A minibinder against Gin, the inhibitor of sigma-G

The surface that the binder covered on Gin, the inhibitor of sigma-G from Clostridia, included a helical stretch in the C-terminal half, rich in hydrophobic side chains interspersed with charged ones. The starting binder, a four-helix protein of 85 residues, also reached across to the target's N-terminal half. All complexes described here were modelled, and the binding outcomes were predicted from them, not measured.

Target sequence: MSTKPKIKYDAICPACGSLHACKDWAYIGGKGRIRAIYCHDCDSVTTLDELKERYKKSKIRSYIEIAAYQMLEDMLTVEEFRRIIRTNKKAI

Starting binder: SLKALLSNPKQSTRDVRAIIRAHFRFLIRLLRGLGPDPENRADMRSLDMFEGAHNDVVDFKERNPGASKADIERKKREARRRLLQ

At the outset, binder helix 2 made most of the N-terminal contacts. On helix 3, F50 sat among target A68, L72, F81, I84 and I85, while helix 4 lay against target M75, L76 and E80. Each mutant was built on the best design so far, the baseline, and compared with it.

The first mutant combined V to A at position 16 and A to S at position 22, both in helix 2, with D to R at position 43 in helix 3. V16 had rested on target L19 and A22 on target D10, while D43 had only grazed target R61 and K89. Predicted affinity rose, and all three substitutions were kept. A16 and S22 made only light contact, but R43 lay against target R61 despite their shared charge, and binder R29 was no longer close to target R35. Added packing and relief of that repulsion may have helped, though no substitution could be credited alone.

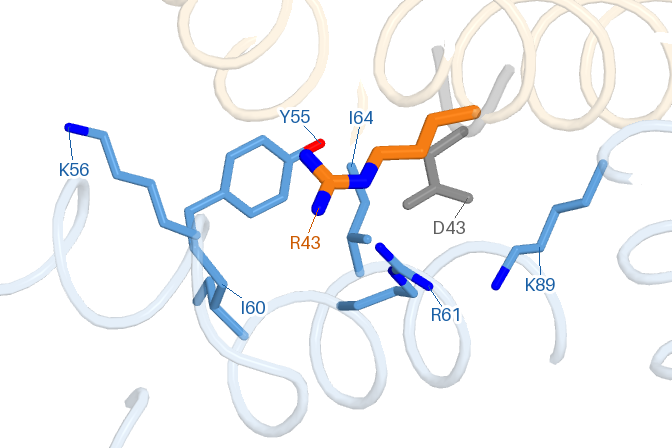
D to R at position 43 near target I60, R61, I64 and K89, with the old side chain gray, the new one orange and target residues blue. The close-ups each come from a single predicted structure, whose polar contacts are dashed; a bond that most other predictions lack is treated as absent in the text.

Next came H to R at position 23 and R to Y at position 43. H23 had touched target A11 and I12 and hydrogen-bonded to target Y63, and R43 had leaned on target R61. The modelled interaction got stronger, making this the baseline. In a shifted pose, R23 reached target D10, L19 and M71 and bonded to the L19 backbone. Y43 fitted among target R61, E65, I85 and K89, with a hydrogen bond to E65. A neutral ring with a hydroxyl plausibly suited this mixed patch better than another positive charge.

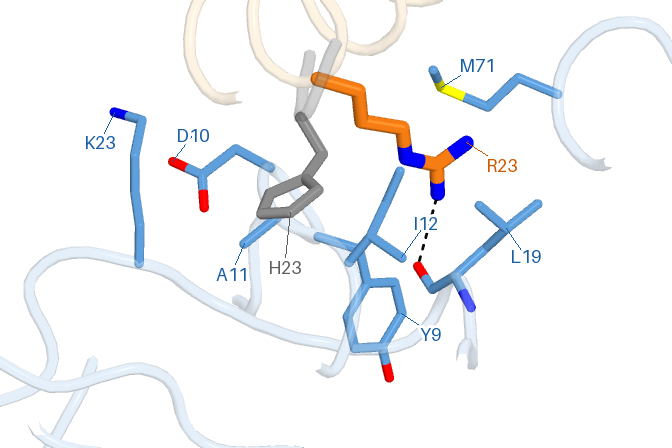
H to R at position 23, with target D10, A11, I12, L19 and M71.

L to K at position 30 was paired with K to R at position 61. Binder L30 had lain against target L51 and Y63, whereas binder K61 had no lasting contact. This mutant was far less likely to bind, by the model, and could not be placed reliably on the target. A charge in place of a packed leucine was the likelier cause.

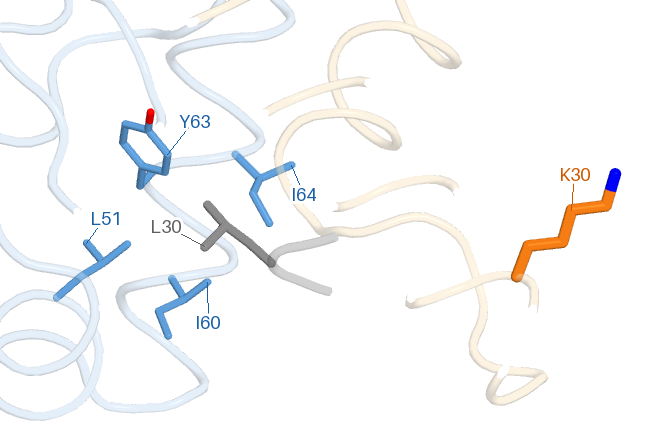
L to K at position 30, overlaid on the baseline pose beside target L51, I60, Y63 and I64.

Early in helix 3, E to S at position 39 came with N to W at position 40. E39 had formed salt bridges with target R61 and K89, and N40 had hydrogen-bonded to the same arginine. Predicted affinity fell sharply. No dependable pose emerged, perhaps because serine could not replace the charge and tryptophan was too bulky for its spot.

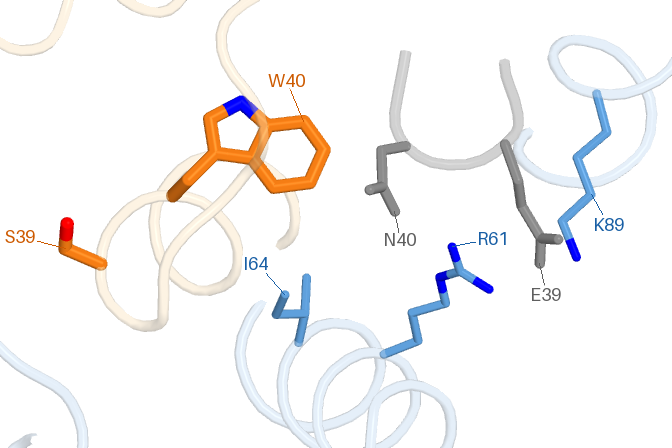
E to S at position 39 and N to W at position 40, overlaid on the baseline pose near target R61, I64 and K89.

Another mutant carried S to A at position 22 and, in helix 4, R to K at position 80. S22 had contacted target D10, and R80 had lain on target L76 while pairing with target E80. It was predicted to bind much more weakly. Both new residues kept those contacts, so the local picture did not explain the size of the loss. Elsewhere, binder A53 and A79 left target M75, and binder K76 lost its bond to the backbone of target E73.

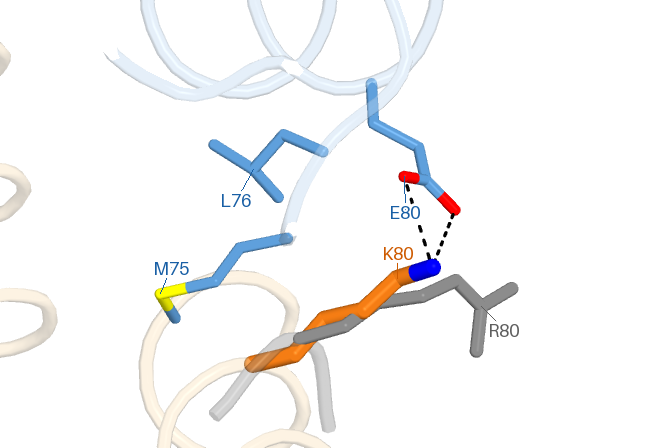
R to K at position 80, with target M75, L76 and E80.

L to F at position 30, R to W at position 41 and Y to E at position 43 went in together. L30 had met target L51 and Y63, R41 had brushed target I92, and Y43 had bonded to target E65. The modelled interaction got much weaker, leaving the pose uncertain. Glutamate at 43 may have repelled E65, although either new aromatic could also have interfered.

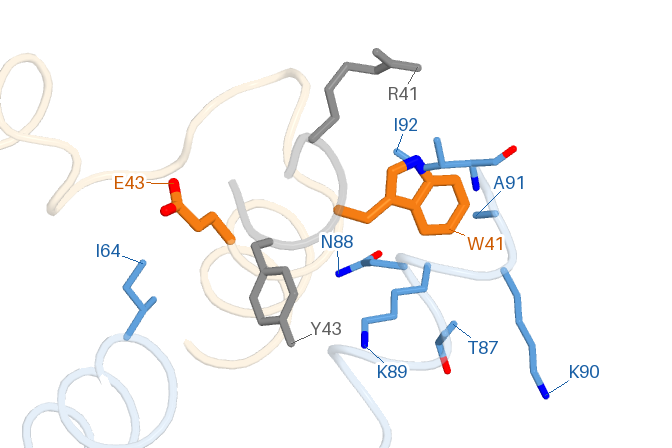
Y to E at position 43 and R to W at position 41, overlaid on the baseline pose near target I64, N88, K89 and I92.

R to H at position 23 and Y to D at position 43 restored two starting residues. R23 had touched target D10, L19 and M71, and Y43 had occupied the patch around target E65. Predicted affinity fell. The pose shifted, H23 returned to target A11 and I12, and D43 scarcely reached target K89. Aspartate was probably too short to replace the ring's packing.

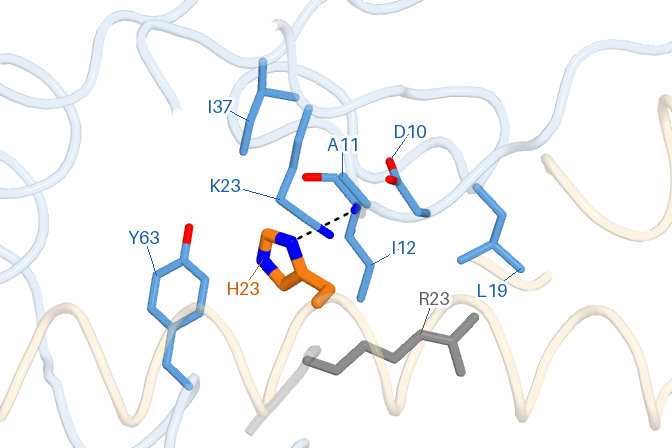
R to H at position 23, with target D10, A11, I12, L19 and Y63.

Y to D at position 43 then appeared with L to D at position 31. L31 had covered target I64, and Y43 had spanned target R61, E65, I85 and K89. By the model, binding became far less likely, and no arrangement was trustworthy. Beyond the loss of the tyrosine, a carboxylate against isoleucine was presumably costly.

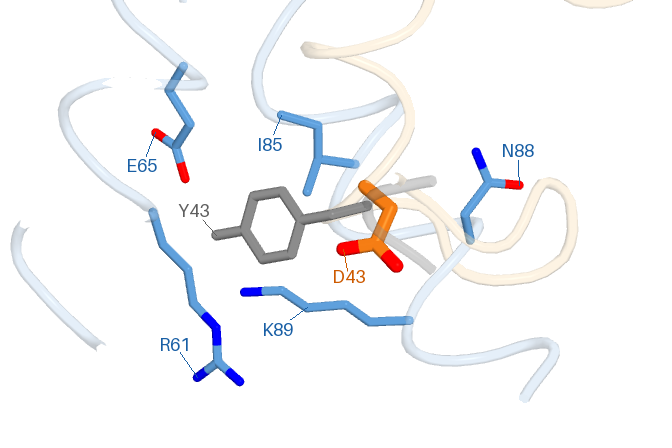
Y to D at position 43, overlaid on the baseline pose among target R61, E65, I85, N88 and K89.

The next mutant brought F to L at position 24, S to P at position 46 and H to V at position 54. F24 had rested on target M71, H54 had bonded to that residue's backbone, and S46 had bonded to target N88. Predicted affinity fell steeply, and the new contacts could not be assigned. Proline within helix 3 was the obvious suspect, since it tends to break helices and lacks the serine hydroxyl, but it was not tested alone.

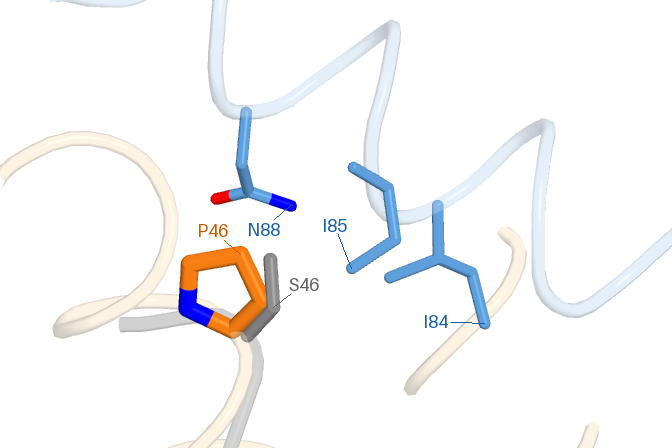
S to P at position 46, with target I84, I85 and N88.

F to M at position 26 was combined with Y to D at position 43. F26 had nestled against target A11, I37 and Y63, and Y43 against the patch around target E65. The mutant was predicted to bind far more weakly and had no well-defined pose. Removing two aromatic rings probably loosened both helices from the target.

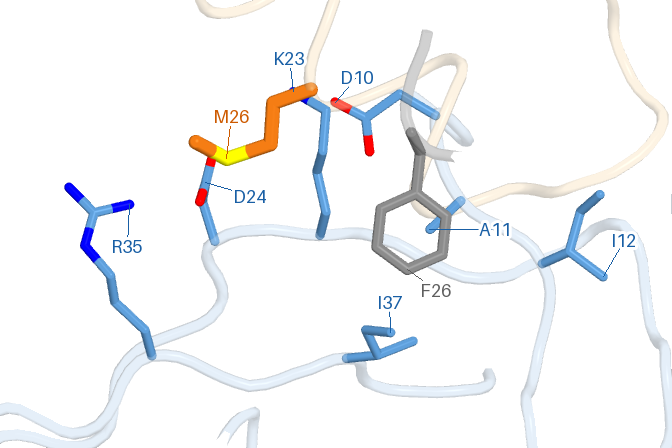
F to M at position 26, overlaid on the baseline pose near target A11, I12, K23 and I37.

R to L at position 23, N to Y at position 40 and A to S at position 53 followed. R23 had bonded to the backbone of target L19 and N40 to target R61, while A53 had sat on target M75. The modelled interaction got weaker. The binder adopted a different pose, in which L23 and Y40 had no consistent partners and S53 only skimmed target Q70 and M75. The replaced residues may together have helped set its orientation.

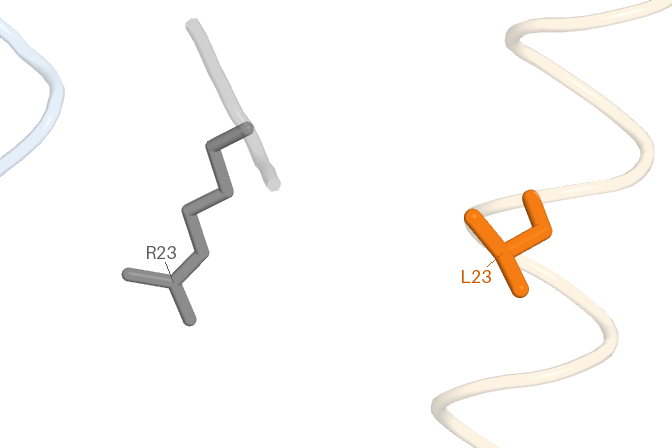
R to L at position 23, with the baseline binder overlaid on the mutant's pose.

I to L at position 19 came with L to S at position 83. I19 had hardly reached target Y9, whereas L83 had packed against target L76 and I84. This mutant was less likely to bind, by the model. Binder L19 settled onto Y9, but S83 kept only a glancing contact with I84. The hydrophobic packing lost from helix 4 seemed to outweigh the gains.

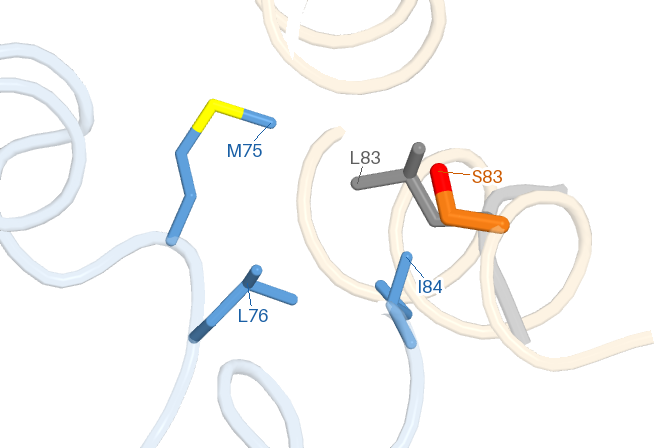
L to S at position 83, with target M75, L76 and I84.

F to L at position 26 and E to S at position 39 replaced the ring against target A11, I37 and Y63 and the acid paired with target R61 and K89. Predicted affinity fell a long way. Without a reliable pose, I could only infer that the smaller hydrophobe, the missing charge or both were responsible.

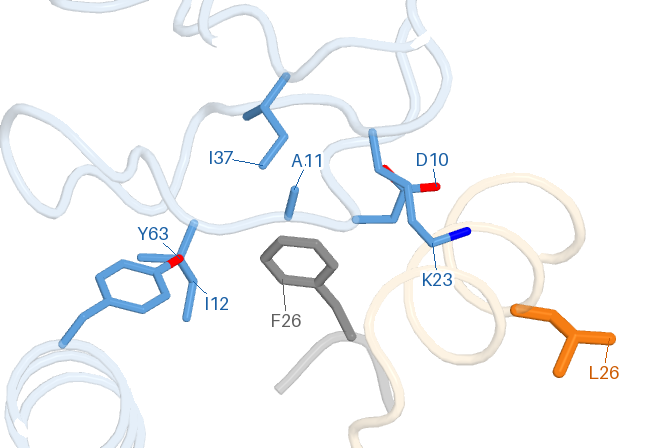
F to L at position 26, overlaid on the baseline pose near target A11, I12, I37 and Y63.

Further along helix 3 came H to Y at position 54 and V to M at position 57. H54 had bonded to the backbone of target M71, and V57 had lightly touched target M75. The mutant was predicted to bind more weakly. Y54 kept the bond and added packing on target M71 and L72, while M57 stayed peripheral. However, binder F50 lost contact with target I85, so the larger ring may have disturbed its neighbour.

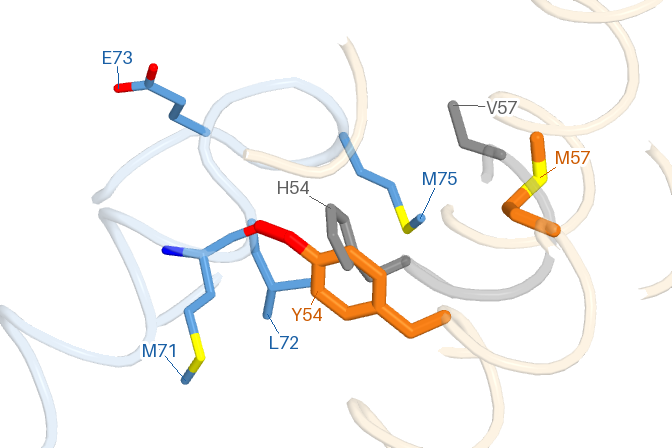
H to Y at position 54 and V to M at position 57, with target M71, L72, E73 and M75.

E to S at position 39 recurred alongside R to H at position 80. E39 had bridged to target R61 and K89, and R80 to target E80. The modelled interaction weakened greatly, and no pose was convincing. Serine and a mostly neutral histidine would probably have sacrificed the salt bridges at both sites.

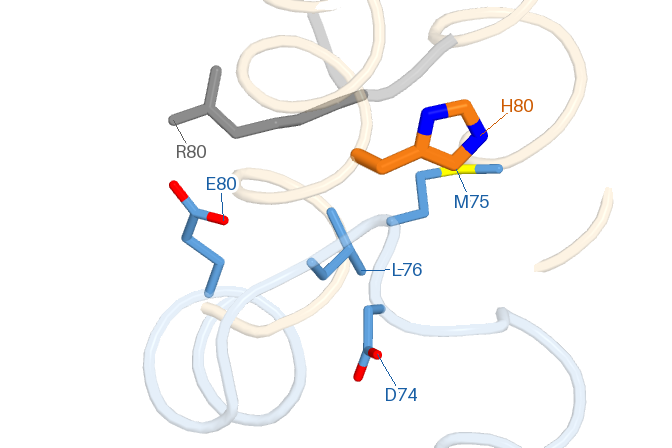
R to H at position 80, overlaid on the baseline pose beside target D74, M75, L76 and E80.

N to K at position 40 and S to W at position 46 changed the hydrogen-bond partners of target R61 and N88, respectively. By the model, this mutant was much less likely to bind, and its placement was unresolved. Lysine may have repelled R61, and tryptophan may not have fitted where serine had.

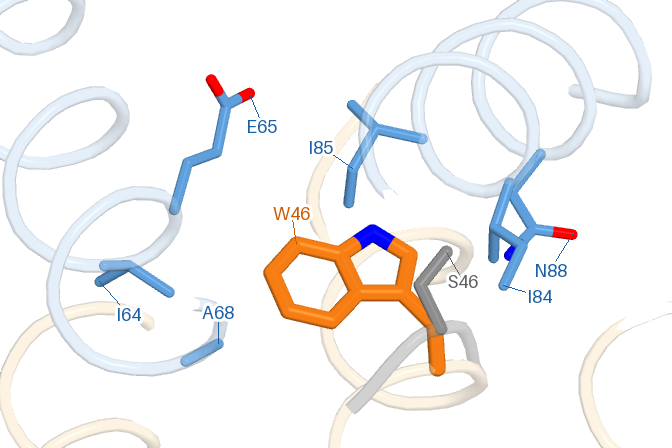
S to W at position 46, with target I64, E65, I84, I85 and N88.

N to T at position 40 was paired with H to L at position 54. N40 had bonded to target R61, and H54 to the backbone of target M71. Predicted affinity rose, and both substitutions were kept. T40 preserved the bond to R61, while L54 traded its hydrogen bond for packing against target L72. Binder L2, K3 and L34 gained contacts with target M71, D74 and R61, respectively, as binder S22 and R23 left target D10. Leucine may have suited this hydrophobic spot without the bulk of tyrosine, although its effect could not be separated from the threonine's.

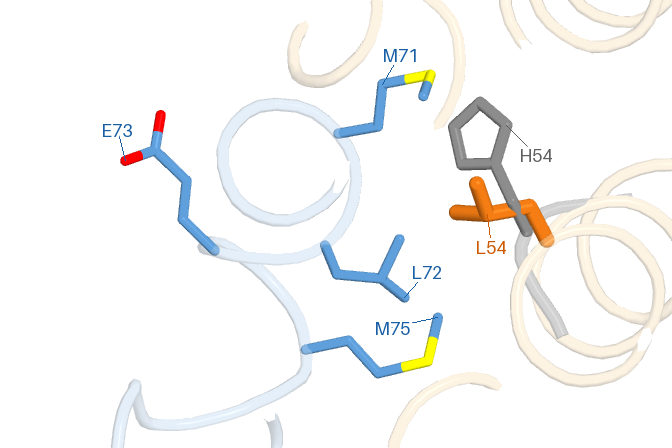
H to L at position 54, with target M71, L72, E73 and M75.

That mutant was the best design overall, with a confidently modelled interface, and it was predicted to bind far more tightly than the starting binder. It carried A16, S22, R23, T40, Y43 and L54.

Final binder: SLKALLSNPKQSTRDARAIIRSRFRFLIRLLRGLGPDPETRAYMRSLDMFEGALNDVVDFKERNPGASKADIERKKREARRRLLQ

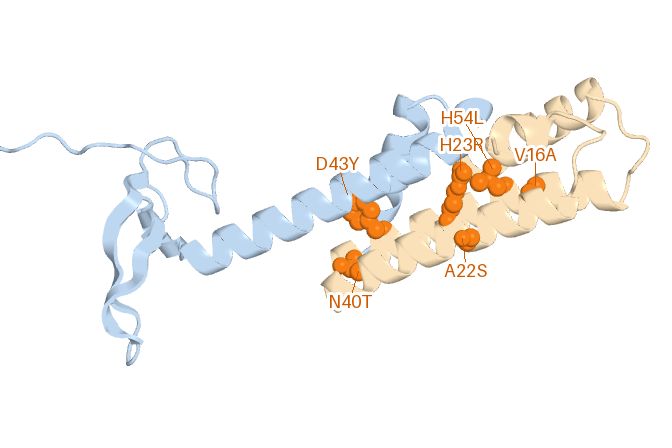
The final complex, with the target pale blue, the binder pale orange and side chains that differ from the start as orange spheres.

In the end, the predictions favored a binder centred on the target's C-terminal region, from K57 to I92. The middle of that site took hydrophobic side chains: binder F24, F26, L27, L30, L31 and L47 over target Y63 to M71, binder F50 and L54 around target L72, and binder L83 and L84 on target I84. Around them, the favored polar partners were an acid at binder position 39 for target R61 and K89, a small hydrogen-bonding residue at 40 for R61, tyrosine at 43 for target E65 and K89, serine at 46 for target N88, and arginine at 80 for target E80.

The predictions went against mutants with charges at binder positions 30 or 31, an acid at 43, no ring at 26, serine at 39 or 83, large residues at 40, proline or tryptophan at 46, tyrosine at 54, or even lysine at 80. Because the substitutions came in groups, each of these preferences remained an inference.